The target is a bacterial Band 7 domain-containing protein.

Target sequence: MAEKALFDGLVVDEQDRPVPTSVVGGAAFYVIDDEGFLRHVESEHIDRQVLAQMAEQIRGNEELISQGTMKILGQEDIFTKAAIEASLRNLDDQFEALMARGIPEDARAWLGMSGFRVVVDLHGDVVRVEQPQAPEEPPEE

Starting minibinder sequence: SPEFKYLIPIFFFLLPIIDKLAEAGDKDKLIDSFQKEIDKIAKEEDPESIMQKKIFKFLIKELEKL

This is the structural model for those sequences.
Amino acid sequence: MAEKALFDGLVVDEQDRPVPTSVVGGAAFYVIDDEGFLRHVESEHIDRQVLAQMAEQIRGNEELISQGTMKILGQEDIFTKAAIEASLRNLDDQFEALMARGIPEDARAWLGMSGFRVVVDLHGDVVRVEQPQAPEEPPEE
Amino acid sequence: SPEFKYLIPIFFFLLPIIDKLAEAGDKDKLIDSFQKEIDKIAKEEDPESIMQKKIFKFLIKELEKL
């Protein structure tokens, strides 16, 4: 069981109320308010659902993401490229490592200010993940 | 640009491997590259640009710990 909730401070319920976290017996939980009844959901249950959605965004776009990542890194050497490509082939390993490392509080704060949010239902299922998006061009008239 | 709509997924998979990237490449070159990207958009204040600058500044901080 995970000792910290990956998205602490970024989770809301369907009424847009913040979903806090709690540590009980060394394990982290998201605490969902069901009309006054506090439901403790293991943090990994929500965290894995969010990361699965990130993995879906990567699938089918690995070449574009690899090229974009190399461009962002300003690197063209064969070793850096190989490391990126290996990481994209083994996303489960990278996301397990992310859950073990955690996302520092300052990063979680600016993610939230940027519009990143996780919406959960009372059962602990992720309804949607809201992310910042580039403005869409309006349709031509 | 099309790669920037994946910025958060990219951040999530890069963060756990930043140590390996520093070992595979040149840490100072990576820091310089991130700083150059910040400088290109230094005056832009739209939400996407603000997020890009924060991510790159954070990655620089992680690299400096190594």

All structures and binding outcomes described here are computational predictions, not measurements.

## F12A

Binder Phe12, in helix 1, sits among the target's Phe7, Met54, Leu98, Ile103, Leu111 and Phe116. F12A is predicted to impair binding, so the starting design remains the current lead. Of these partners, alanine retains only Met54, and it probably leaves a hydrophobic pocket largely empty.

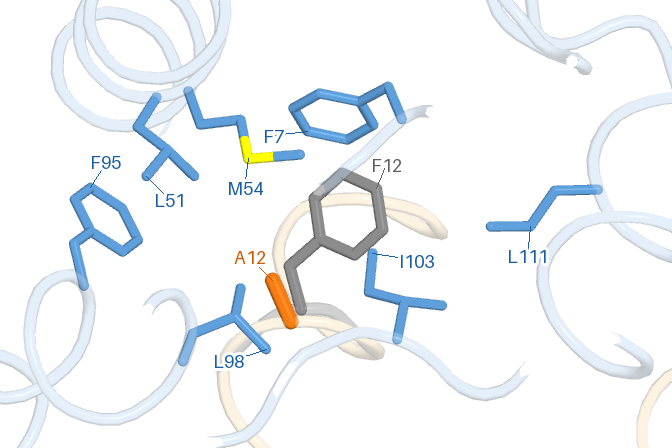
F12A, with the old side chain in gray, the new one in orange and target residues, including Phe7, Met54, Leu98 and Leu111, in blue. Here and below, any dashes link polar atoms that lie close in one sampled model; some don't hold up in repeat predictions, and the text doesn't count them.

## L15A

Leu15, a turn further along binder helix 1, contacts target Leu98 and Arg101. The L15A mutant is expected to be a weaker binder. Alanine loses Leu98 and only grazes Arg101, suggesting that a methyl group is too short to cover this surface.

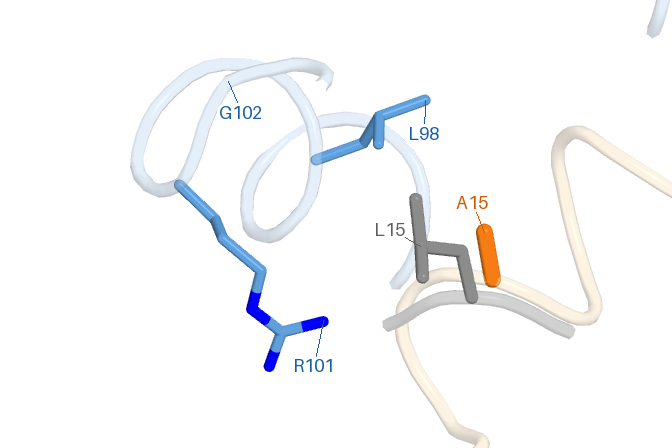
L15A beside target Leu98, Arg101 and Gly102.

## I8Q

Binder Ile8, in helix 1, rests against target Leu111, Phe116 and Pro132. With I8Q, predicted binding is greatly reduced. The mutant cannot be placed reliably on the target, so its contacts are unknown. A plausible cause is the cost of burying a polar amide in a nonpolar patch.

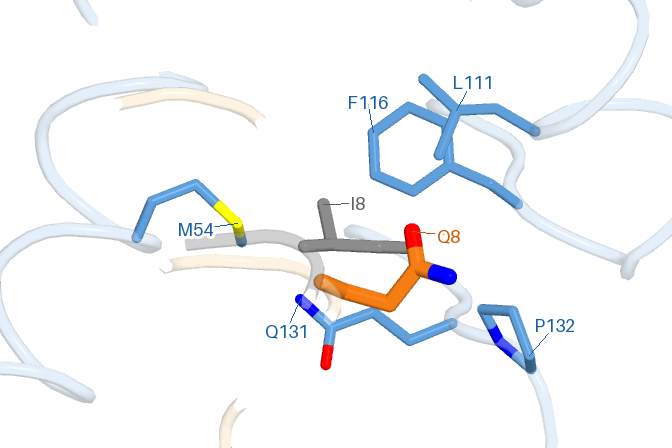
I8Q with target Leu111, Phe116 and Pro132.

## E37Y

Glu37, in binder helix 2, makes only marginal contact with target Lys71 and Ile72. E37Y is predicted to impair binding. Tyrosine merely brushes Ile72, and binder Ser33 loses its hydrogen bond to the backbone of target Leu73. The bulky ring may disturb this edge of the interface while adding little.

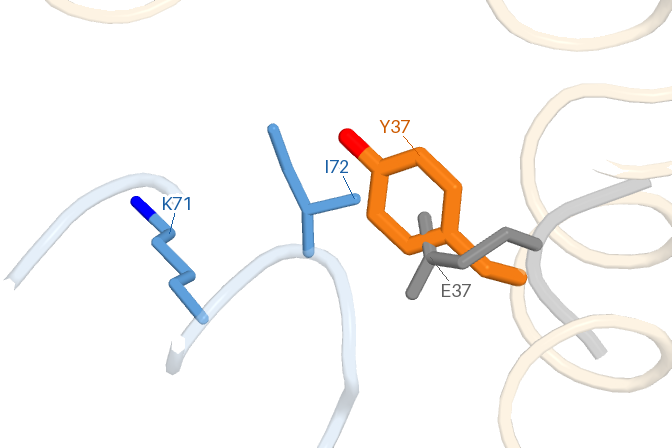
E37Y near target Lys71 and Ile72.

## P9K and I17V

This mutant combines P9K and I17V in binder helix 1. Pro9 contacts target Met54, Gln57 and Ile58, while Ile17 lightly touches target Ile84, Ser87 and Gln94. Predicted binding is sharply reduced, and no reliable bound arrangement emerges. A charged lysine could be poorly suited to the mostly nonpolar site around position 9, but neither change is tested alone.

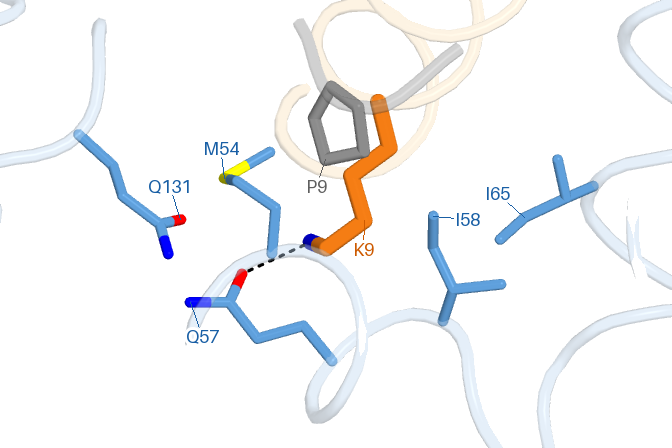
P9K with target Met54, Gln57 and Ile58.

## F58W

Binder Phe58, in helix 3, lies against target Pro104, Ala107 and Trp110. F58W leaves predicted binding essentially unchanged and is not kept. Tryptophan retains Ala107 and Trp110 and exchanges Pro104 for target Asp106, to which it forms a hydrogen bond. The gains and losses appear to balance.

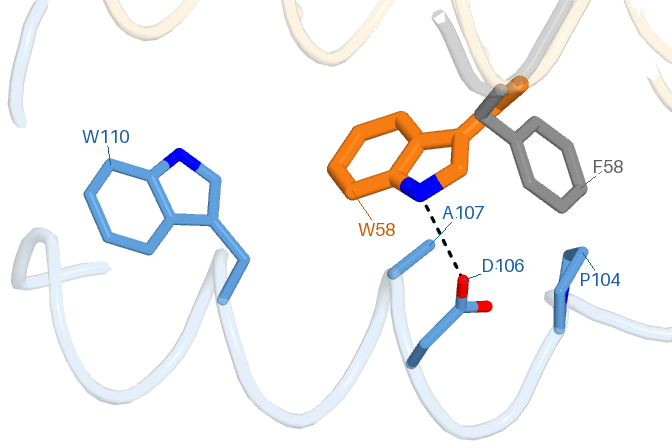
F58W beside target Pro104, Asp106, Ala107 and Trp110.

## P16V

Pro16, within binder helix 1, meets target Gln94, Ala97 and Leu98. The P16V mutant is expected to be a weaker binder. Valine trades Ala97 for target Phe95, while binder Phe12 loses target Leu98 and Ile103. Proline often bends a helix, and here it may support a shape that seats Phe12 in its pocket.

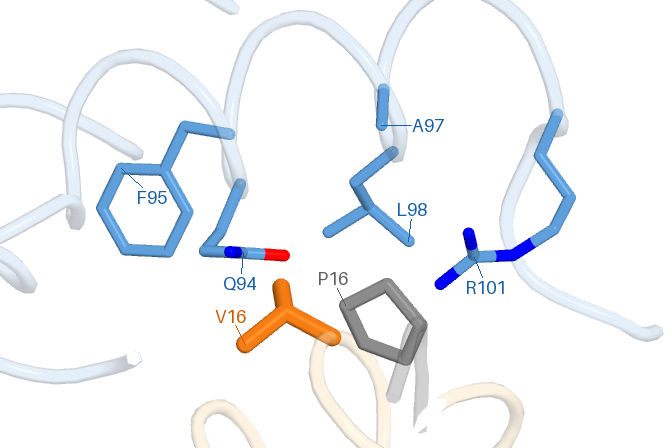
P16V among target Gln94, Phe95, Ala97 and Leu98.

## F34M

Binder Phe34, in helix 2, touches target Leu73. F34M is predicted to improve binding substantially, and this mutant becomes the current lead. Methionine reaches both Ile72 and Leu73 of the target, probably because its flexible chain fits these aliphatic residues more closely than a rigid ring does. Contacts also shift along helix 1, where binder Phe13 gains target Leu91.

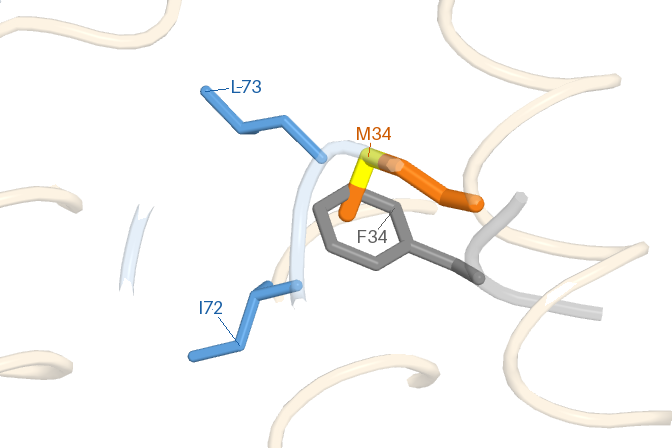
F34M next to target Ile72 and Leu73.

## E3M and I17L

In the current lead, binder Glu3, in the N-terminal loop, touches target Gly68 and forms a salt bridge with Lys71. Binder Ile17, in helix 1, contacts target Ser87 and Gln94. With E3M and I17L together, predicted binding is improved, and both are carried forward.

Met3 gives up the salt bridge and lies against target Leu64 and Gly68, while Leu17 meets target Ile84. Added nonpolar contact may outweigh the lost charge pair, although the share of each change is unknown.

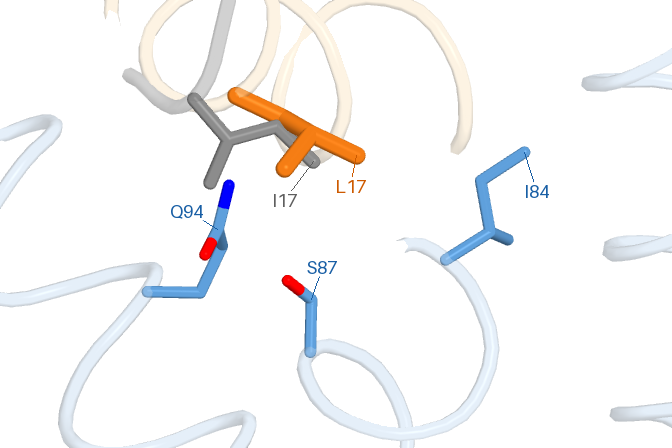
I17L with target Ile84, Ser87 and Gln94.

## D26M

Asp26, in binder helix 2, has no consistent contact with the target. The D26M mutant is expected to be a stronger binder and becomes the current lead. Methionine reaches target Phe79, as does binder Ala24, and binder Lys20 gains a hydrogen bond to target Gln94. The benefit likely comes from covering the aromatic ring with a longer, hydrophobic side chain.

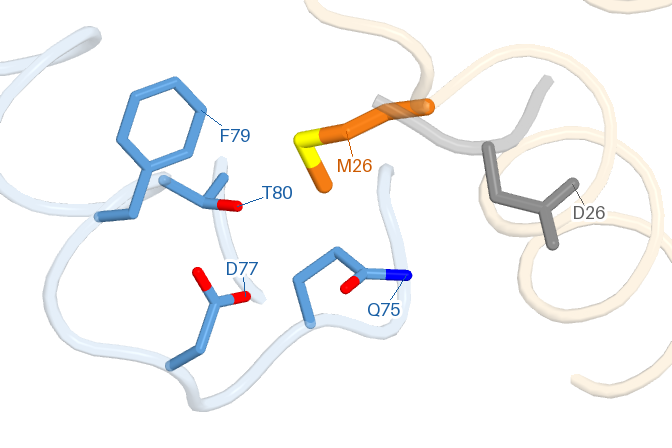
D26M near target Gln75, Asp77, Phe79 and Thr80.

## K5T

Binder Lys5, in helix 1, forms a hydrogen bond to target Gln57 through its backbone. Predicted binding is about the same with K5T, so the current lead stands. Threonine only skims target Gln57 and Gln131, while binder Tyr6 gains contact with Gln57. The lysine side chain seems to contribute little.

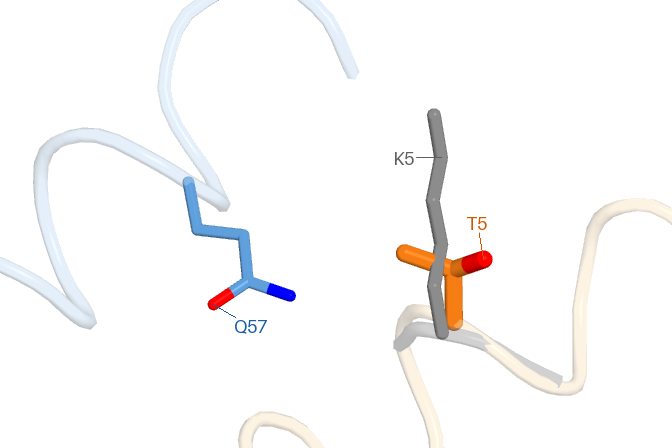
K5T beside target Gln57.

## L14P

Leu14, in binder helix 1, nestles against target Thr69, Ile72 and Leu73. L14P is predicted to impair binding severely. Proline keeps just a faint contact with Ile72, and the hydrogen bond from binder Ser33 to target Leu73 disappears. Besides removing hydrophobic bulk, the change may distort a helix that already holds prolines at positions 9 and 16.

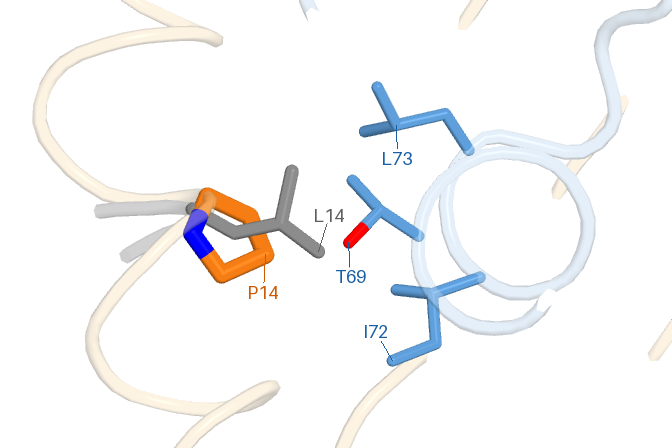
L14P with target Thr69, Ile72 and Leu73.

## A24L

Binder Ala24, in helix 1, touches target Phe79. A24L has no clear effect on predicted binding and is not retained. Leucine meets the same ring and finds no new partner, perhaps because alanine and binder Met26 already cover it adequately.

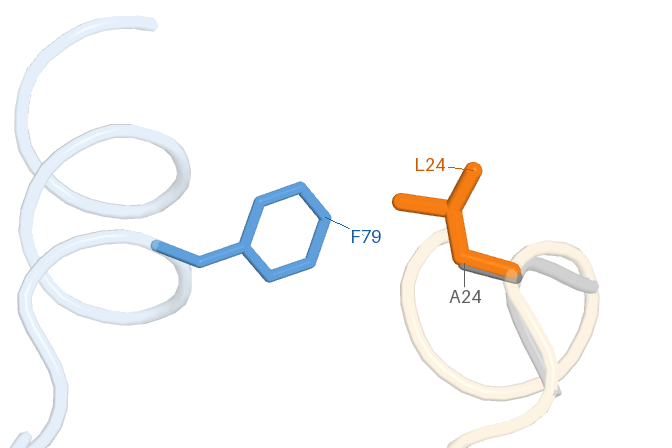
A24L next to target Phe79.

## K54E and F58L

In binder helix 3, Lys54 contacts target Trp110, and Phe58 contacts target Asp106, Ala107 and Trp110. Together, K54E and F58L leave predicted binding roughly unchanged, and neither is kept. Both new residues preserve those partners. Taken with F58W, this suggests that position 58 accepts various large hydrophobic side chains, though the paired changes could offset each other.

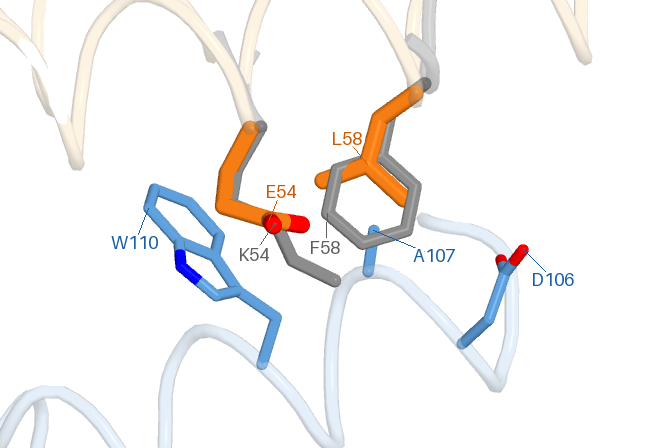
K54E and F58L beside target Asp106, Ala107 and Trp110.

## F56R

Binder Phe56, in helix 3, rests on target Ile72. F56R is predicted to improve binding, making this mutant the current lead. Arginine maintains that contact and adds hydrogen bonds to the backbone of target Lys71 and Ile72. These residues lie near the end of a helix, where exposed carbonyl oxygens are likely good partners for a guanidinium group.

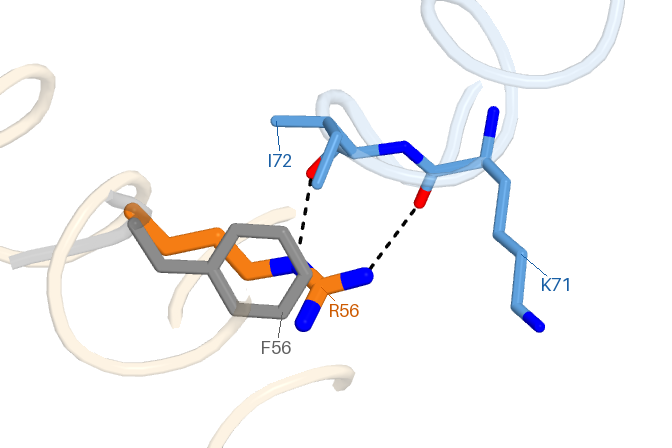
F56R with target Lys71 and Ile72.

## L17V and M51V

Binder Leu17, in helix 1, touches target Ile84, and binder Met51, in helix 3, touches target Trp110 and Pro132. The mutant carrying L17V and M51V is expected to bind about as well as the current lead, which stays in place. Val17 contacts target Gln94 instead, and Val51 keeps only Trp110. New contacts elsewhere, such as binder Ile8 with target Trp110, may compensate for the shorter side chains.

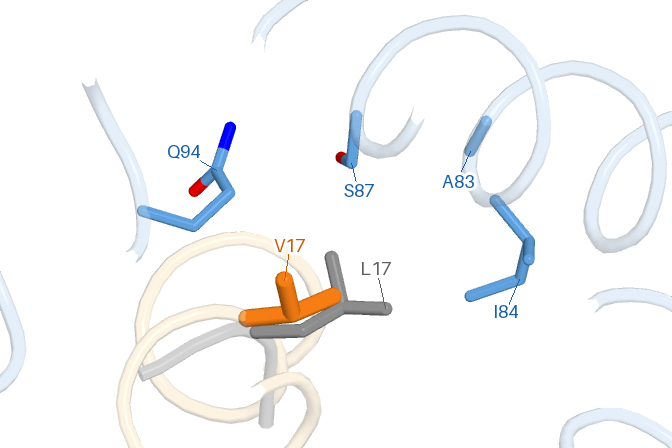
L17V among target Ala83, Ile84, Ser87 and Gln94.

## K20T

Lys20, in binder helix 1, forms a hydrogen bond with target Gln94. With K20T, predicted binding is effectively unchanged, and lysine is kept. Threonine makes no persistent target contact, which suggests that the lost bond is worth little, as is common where water competes for polar groups.

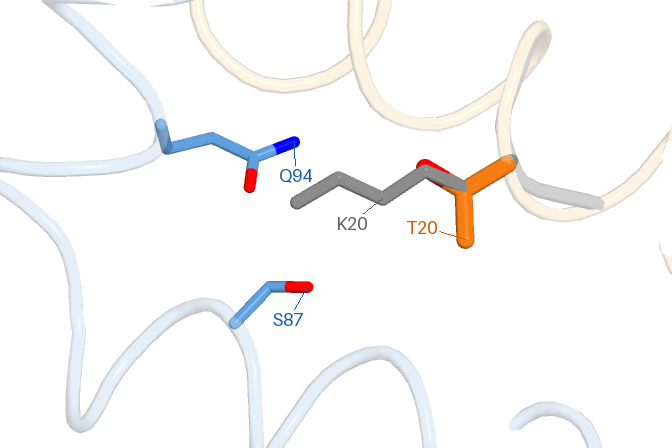
K20T near target Ser87 and Gln94.

## E37D

In the current lead, Glu37 of binder helix 2 lies against target Gly74. E37D makes little difference to predicted binding and is not adopted. Aspartate only grazes target Lys71 and Gly74. This peripheral site appears to accept a shorter acidic residue more readily than the tyrosine tested in the starting design.

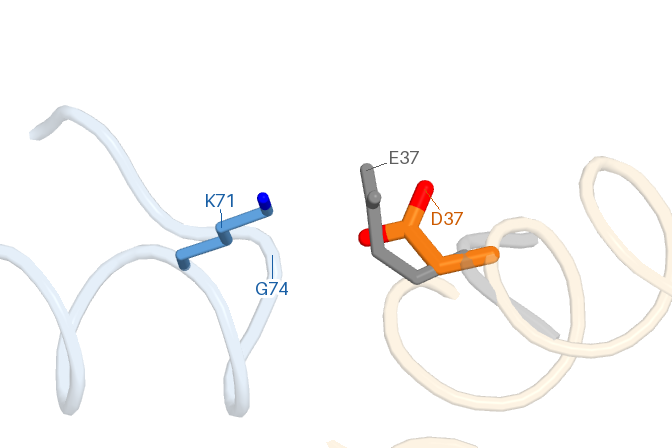
E37D beside target Lys71 and Gly74.

## The best design and what the target favors

The best design carries E3M, I17L, D26M, F34M and F56R. It is expected to be a much stronger binder than the starting design, and its interface is predicted with confidence.

Final sequence: SPMFKYLIPIFFFLLPLIDKLAEAGMKDKLIDSMQKEIDKIAKEEDPESIMQKKIRKFLIKELEKL

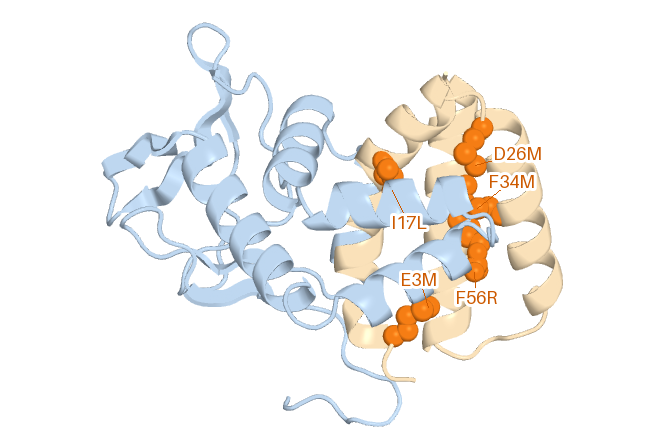
The final complex, with the target in pale blue, the binder in pale orange and side chains that differ from the start as orange spheres.

The predictions favor a hydrophobic face on binder helix 1 as the core of the interface. Phe12 fills the pocket around target Met54, Leu98 and Leu111, supported by sizeable aliphatic residues at binder positions 8, 14 and 15, and proline is preferred to valine at 16. Binder Tyr6 and Phe13 also make broad modelled contacts, although neither is varied.

Around this core, the predictions favor flexible nonpolar side chains: methionine at 34 against target Leu73, and at 26 against target Phe79. Binder Met3 and Leu17 are favored as a pair. Position 56 suits a long hydrogen-bond donor that reaches the backbone of target Lys71 and Ile72, while position 58 tolerates different large hydrophobic residues beside target Trp110. Binder positions 5, 20 and 24 are indifferent to the changes tested.

The predictions disfavor shrinking binder Phe12 or Leu15 to alanine, placing a polar residue at 8, introducing proline at 14 and adding a bulky ring at 37. Lysine at 9 is also suspect, although it is seen only together with I17V.